# Shaping a minibinder against an HPF/RaiA protein

The target is an HPF/RaiA family ribosome-associated protein from an unclassified Seonamhaeicola, or possibly one domain of it. Every complex here is modeled, and every binding outcome is a prediction drawn from those models.

Target sequence: MKMIFKHEETKKSDYLRQYAIGKLQALTRRYPFAIKAAVTLKKVPKDYDKGNICGIKLSLPGPEIYASSNENNFIRAINNTVKNLGVLLEKRKLILVHK

Starting design: SEIEEAKARAKALTERLLNILDEIEKEDEDSPTAHMLEELLVKIGLISESPDVTLEKLERIEAGMQKLIAVLEGGEDAEETQEEFEEELDEIAQ

Folding the sequences together gives this model.
Amino acid sequence: MKMIFKHEETKKSDYLRQYAIGKLQALTRRYPFAIKAAVTLKKVPKDYDKGNICGIKLSLPGPEIYASSNENNFIRAINNTVKNLGVLLEKRKLILVHK
Amino acid sequence: SEIEEAKARAKALTERLLNILDEIEKEDEDSPTAHMLEELLVKIGLISESPDVTLEKLERIEAGMQKLIAVLEGGEDAEETQEEFEEELDEIAQ
């Protein structure tokens, strides 16, 4: 799977990029039909409880899928986004297998 | 199985460290302690969630996390403990 980081608005991007890549590689081992991932990590300065947003768009056969999470740190945001992508990918897998 | 139980314990300790990170960042977002803790949590996640992780590696990670939690919750200076844990994680990752 090809990975593209389109918008990174945090000083911590190198370590978080490595983390997101690792999580997405684990996901693609389960769902090899995923073609490309576009990852956005964004800090929202006025969200005092949360404000750490991870958004991931996956290109795959059929319509693209997208998940995002807004959490109190980026590790949680990446984890929740990848979890949500897994749910969506499992549904797409069933559609792709069933004819 | 023993490895799945070890993964569950590591996940629970990771959640405790994430809560501590949130508290430190609330006080000072640019804290050197918070920065180092985030780096450690990234390394822990990559090793512990790898499909080829061993029970030995998970137990070493667990021990390091328990020591770090004790230092951080005790209000002690965590710099040396964090540096020692980073070296251990780098060795485990090799």

The 94-residue starting design rests two helices against the target. The first meets the target's N72, N73, I75 and R76 and reaches K12. The second runs along the target's Y15, Y19, G22 and K23 and also touches I75, while a following loop meets the target's R29. Each new design modifies the best so far, called the working design.

## 1. L18->Q

Binder L18, in the first helix, packs against target I75 and R76. True or false: L18->Q would impair recognition?

True, recognition is predicted to suffer, and L18 stays. The variant has no dependable modeled placement. A polar amide is probably a poor substitute for leucine against hydrophobic I75.

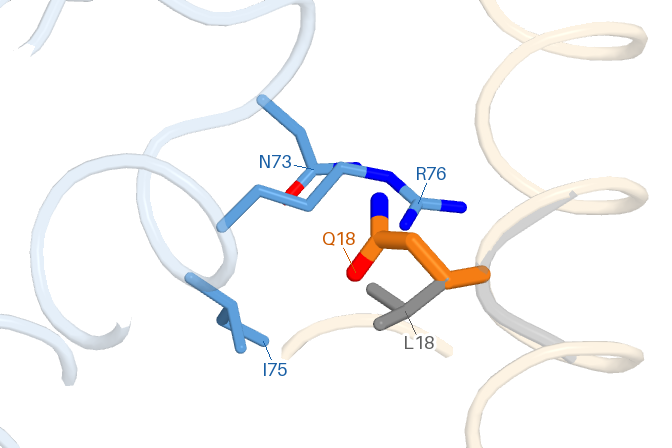
L18->Q overlaid on the earlier pose near target N73, I75 and R76, with the old side chain gray, the new one orange and target residues blue. Dashes in these pictures mark polar contacts in a single prediction; the discussion ignores those that don't recur across predictions.

## 2. L46->V and E49->I

In the second helix, binder L46 rests on target Y19 and G22, while E49 packs and forms a salt bridge with target K23. Does binding go up, down or stay flat after L46->V and E49->I?

Down, by prediction, so neither is kept. The model cannot place this variant reliably. Valine has less reach and isoleucine cannot pair with lysine's charge, so either could be responsible.

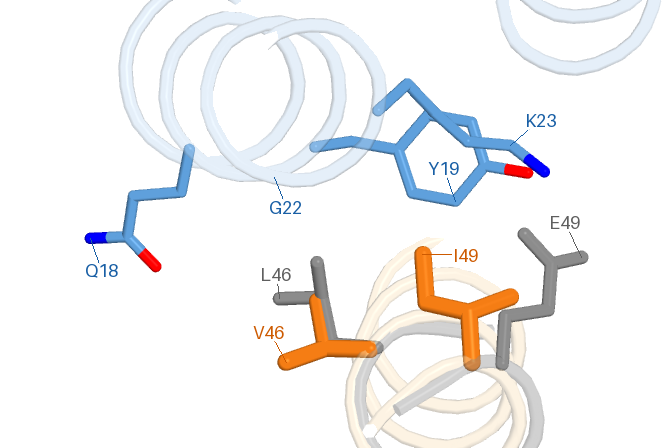
L46->V and E49->I overlaid near target Q18, Y19, G22 and K23.

## 3. D22->E

Binder D22, in the first helix, hydrogen-bonds to target N72 and N73, packs on N72 and forms a salt bridge with R76. Is the D22->E variant a stronger binder than the working design?

No, it is predicted to be about equivalent, and D22 stays. Glutamate loses the N73 bond but retains the rest, suggesting that either acid can serve here.

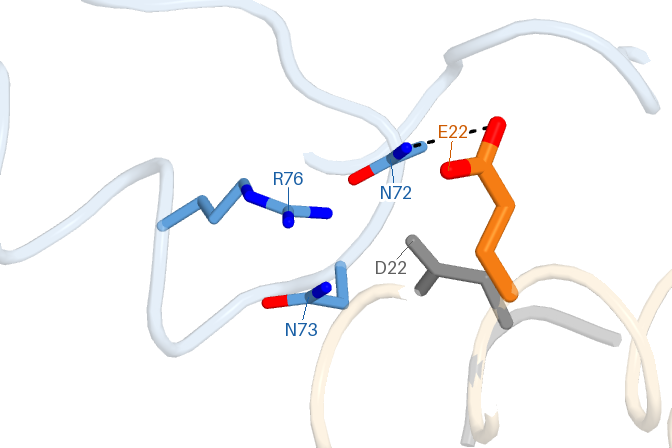
D22->E with target N72, N73 and R76.

## 4. E39->I

Binder E39, in the second helix, leans on target Y15. Does E39->I make a weaker or stronger partner?

Stronger, the prediction suggests, and this becomes the working design. Isoleucine also packs on Y15, and binder loop residue E29 gains a salt bridge with target K43. A hydrophobic side chain probably suits the tyrosine ring better than a charged one.

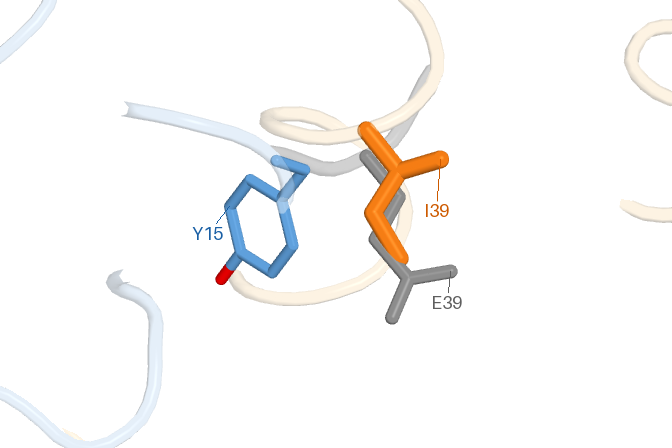
E39->I with target Y15.

## 5. P51->F

Binder P51 sits in a loop against target R29. For binding, is P51->F one to keep or toss?

Toss; predicted binding worsens. Phenylalanine finds no lasting contact, and binder V53 meets R29 instead. Binder H35 and E38 also lose their contacts with target Y15. Proline's rigidity may help set the loop's position.

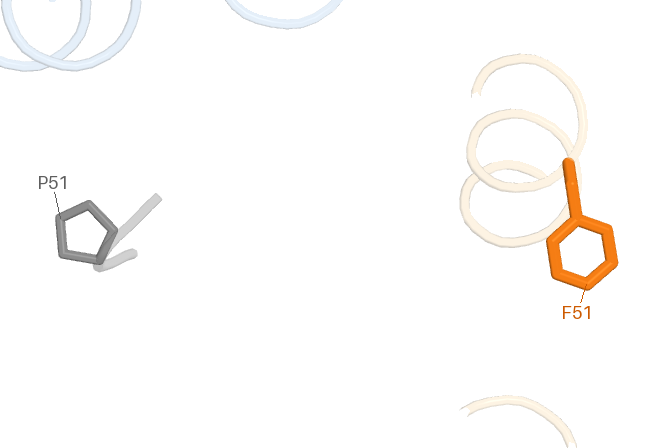
P51->F, with the old binder laid onto the new pose.

## 6. L18->V and E49->D

Binder L18 covers target I75 and R76, and binder E49 pairs with target K23. Would L18->V with E49->D impair recognition?

Yes, it is predicted to fall sharply, and both are dropped. No convincing complex emerges. Each swap preserves the chemistry but shortens the side chain, so lost reach is a plausible cause at either site.

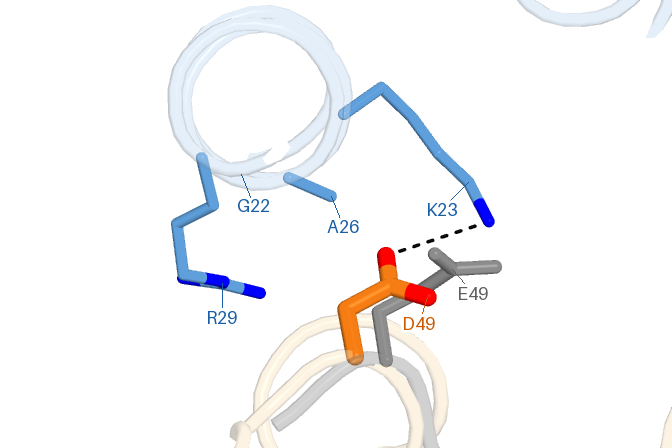
E49->D with target G22, K23, A26 and R29.

## 7. E38->R

Binder E38, in the second helix, hydrogen-bonds to target Y15 and packs against Y15 and I75. Up, down or flat after E38->R?

Predicted binding is far down, so E38 remains. The variant's position on the target is uncertain. Arginine adds bulk and reverses the charge near target K12, which probably repels it.

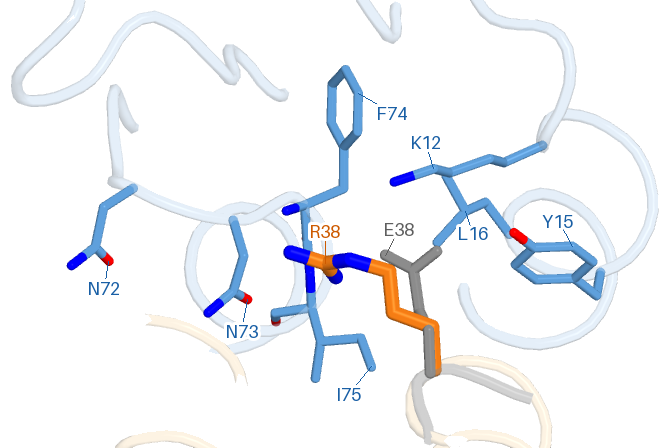
E38->R overlaid near target K12, Y15, L16, F74 and I75.

## 8. L21->T and V42->Y

Binder L21, in the first helix, touches target N73, and V42, in the second, packs on target Y15 and Y19. Do L21->T and V42->Y give a stronger binder than the working design?

No, a much weaker one is predicted, with no trustworthy pose, and neither is kept. A new ring may crowd the target's tyrosines, or threonine may offer too little packing; this design cannot separate the two.

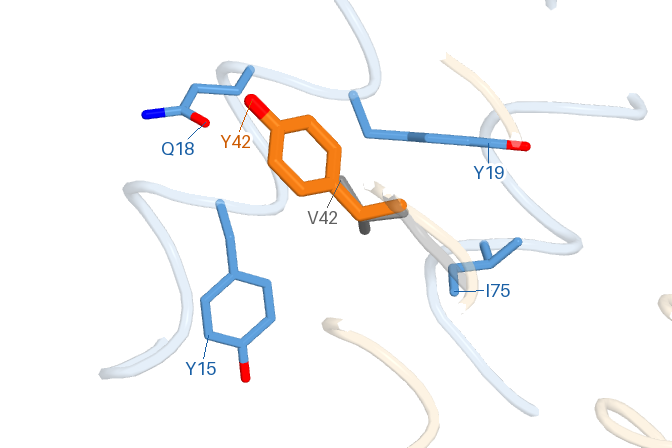
V42->Y overlaid near target Y15, Q18, Y19 and I75.

## 9. T14->W

Binder T14, in the first helix, has no persistent contact with the target. Is the T14->W variant a weaker or stronger partner?

Stronger, according to the model, and W14 joins the working design. The large ring reaches target I75, probably burying more hydrophobic surface. The gain comes although binder E15 loses its salt bridge with target R76 and binder D22 stops packing on target N72.

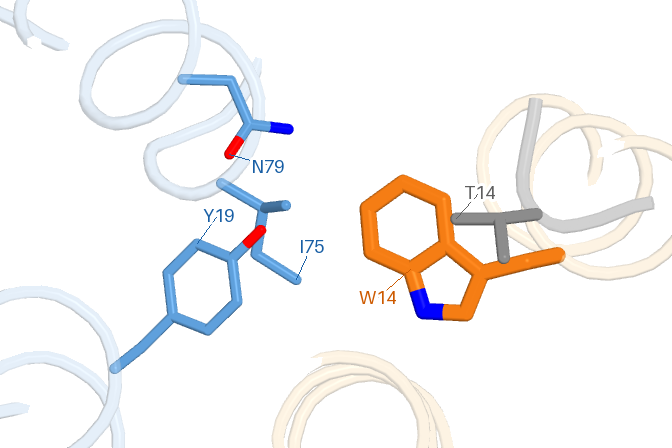
T14->W with target Y19, I75 and N79.

## 10. L18->D

Binder L18 still lies against target I75 and R76. Keep or toss L18->D?

Toss; predicted binding is far worse, and the model settles on no clear arrangement. Aspartate could in principle pair with R76, but it is short and costly to bury beside I75. As with glutamine, losing leucine's hydrophobic packing is the likely problem.

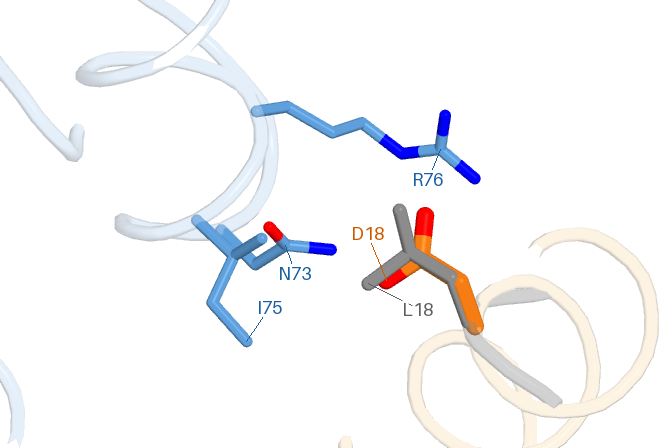
L18->D overlaid near target N73, I75 and R76.

## 11. L41->Y and L46->V

In the second helix, binder L41 touches target I75, and L46 spans target Q18, Y19 and G22. True or false: L41->Y with L46->V would impair recognition?

True, as modeled, so both leucines stay. Y41 touches Y19 as well as I75, but V46 falls out of contact. Binder W14 and V42 lose I75, and E49 stops packing on target K23. The tyrosine may displace its neighbors, or valine may be too short.

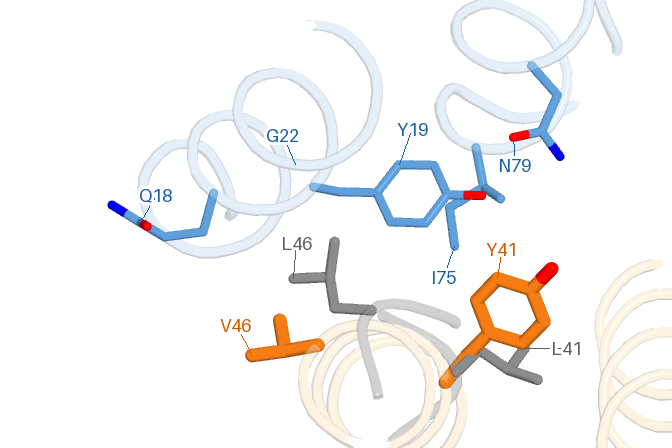
L41->Y and L46->V with target Q18, Y19, G22, I75 and N79.

## 12. L21->F and E25->S

In the first helix, binder L21 now lacks a steady contact, while E25 forms a salt bridge with target K12. Up, down or flat after L21->F and E25->S?

Far up, by prediction, and both enter the working design. F21 packs on target N73, S25 makes no regular contact, and binder E38 stops touching target I75. The ring may fill space beside N73, and removing E25 may free K12 for another partner, but neither swap can be credited alone.

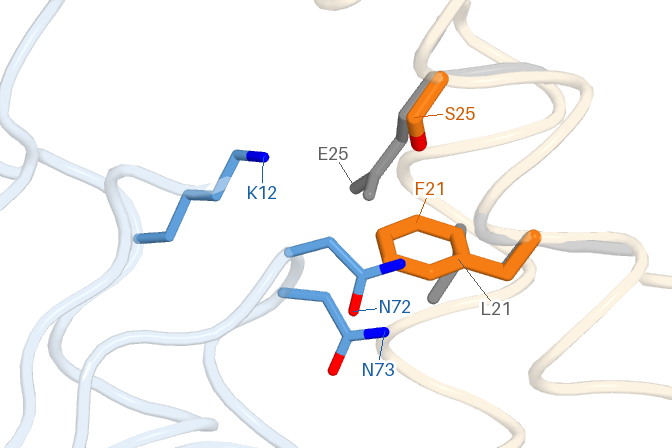
L21->F and E25->S with target K12, N72 and N73.

## 13. V42->T

Binder V42 packs among target Y15, Y19 and I75. Is the V42->T variant stronger than the working design?

No, predicted binding is about the same, and V42 stays. Threonine keeps Y19 and I75 but loses Y15. Binder E38 gains contact with target L16, while binder D22 loses its bond to target N72. Threonine's valine-like shape probably explains the tolerance.

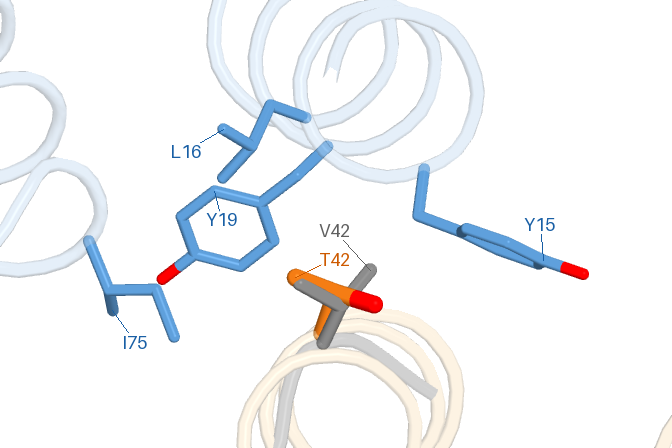
V42->T with target Y15, L16, Y19 and I75.

## 14. E38->R

Binder E38 now forms a salt bridge with target K12, besides bonding to and packing on target Y15. In this setting, does E38->R make a weaker or stronger partner?

Much weaker, the model indicates, again without a reliable placement, and the swap is discarded. Putting a positive charge opposite K12 likely turns attraction into repulsion.

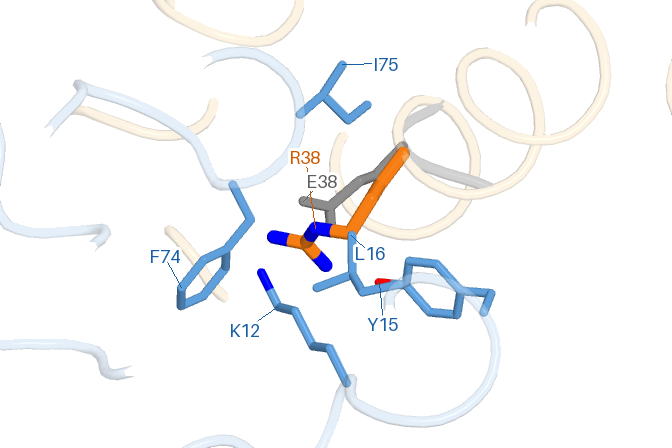
E38->R overlaid near target K12, Y15, L16, F74 and I75.

## 15. E38->D

Binder E38 links target K12 and Y15. Keep or toss E38->D?

Toss; predicted binding drops steeply. Aspartate retains both the bond and the packing with Y15 but loses the K12 salt bridge, and binder L46 slips off target G22. This position seems to need glutamate's length as well as its charge.

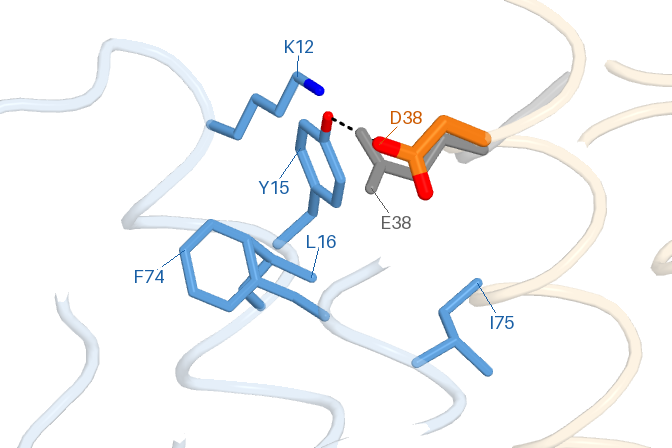
E38->D with target K12, Y15, L16, F74 and I75.

## 16. V42->I

Binder V42 contacts target Y15, Y19 and I75. Would V42->I impair recognition?

No, predicted recognition holds roughly steady, and V42 stays. Isoleucine keeps those contacts and adds target L16, but binder H35 and E38 lose their hold on Y15. The gains and losses may cancel.

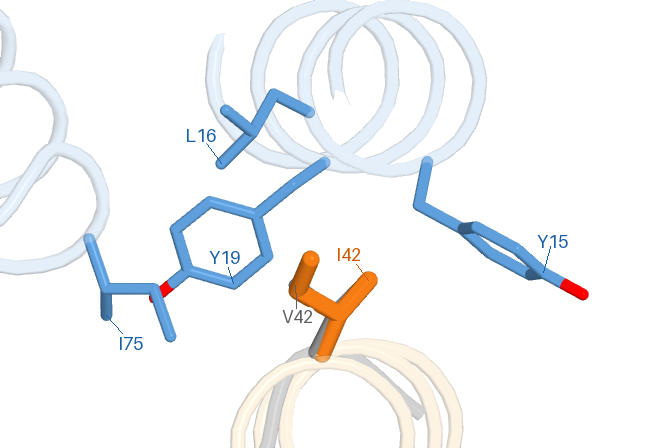
V42->I with target Y15, L16, Y19 and I75.

## The best design

Design 12 is the best overall, carrying T14->W, L21->F, E25->S and E39->I. It is predicted to bind far better than the start, with a confidently modeled interface.

Final sequence: SEIEEAKARAKALWERLLNIFDEISKEDEDSPTAHMLEILLVKIGLISESPDVTLEKLERIEAGMQKLIAVLEGGEDAEETQEEFEEELDEIAQ

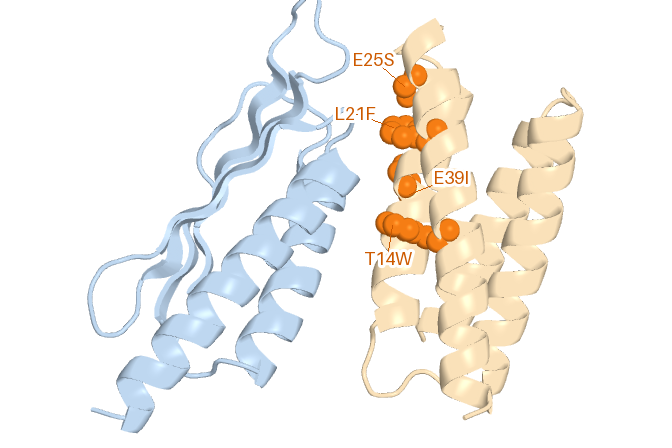
The whole final complex, with the target pale blue, the binder pale orange and side chains that differ from the start as orange spheres.

## What does this target want?

The predictions favor hydrophobic cover for target I75, supplied by binder W14, L18, L41 and V42, and for target Y15, including isoleucine at binder position 39. Position 42 accepts a compact branched side chain: valine, threonine or isoleucine. Binder F21 against target N73 is favored together with S25.

Around this core, they favor glutamate at binder position 38 to span target K12 and Y15, either acid at 22 facing target R76, and proline at 51 beside target R29. Binder L46 on target Y19 and E49 opposite target K23 look worth preserving, though neither is changed alone.

The predictions argue against glutamine or aspartate at binder position 18, arginine or aspartate at 38, and phenylalanine at 51. Tyrosine at 41 or 42 and shorter side chains at 18, 46 or 49 also warrant caution, although that evidence rests largely on paired swaps.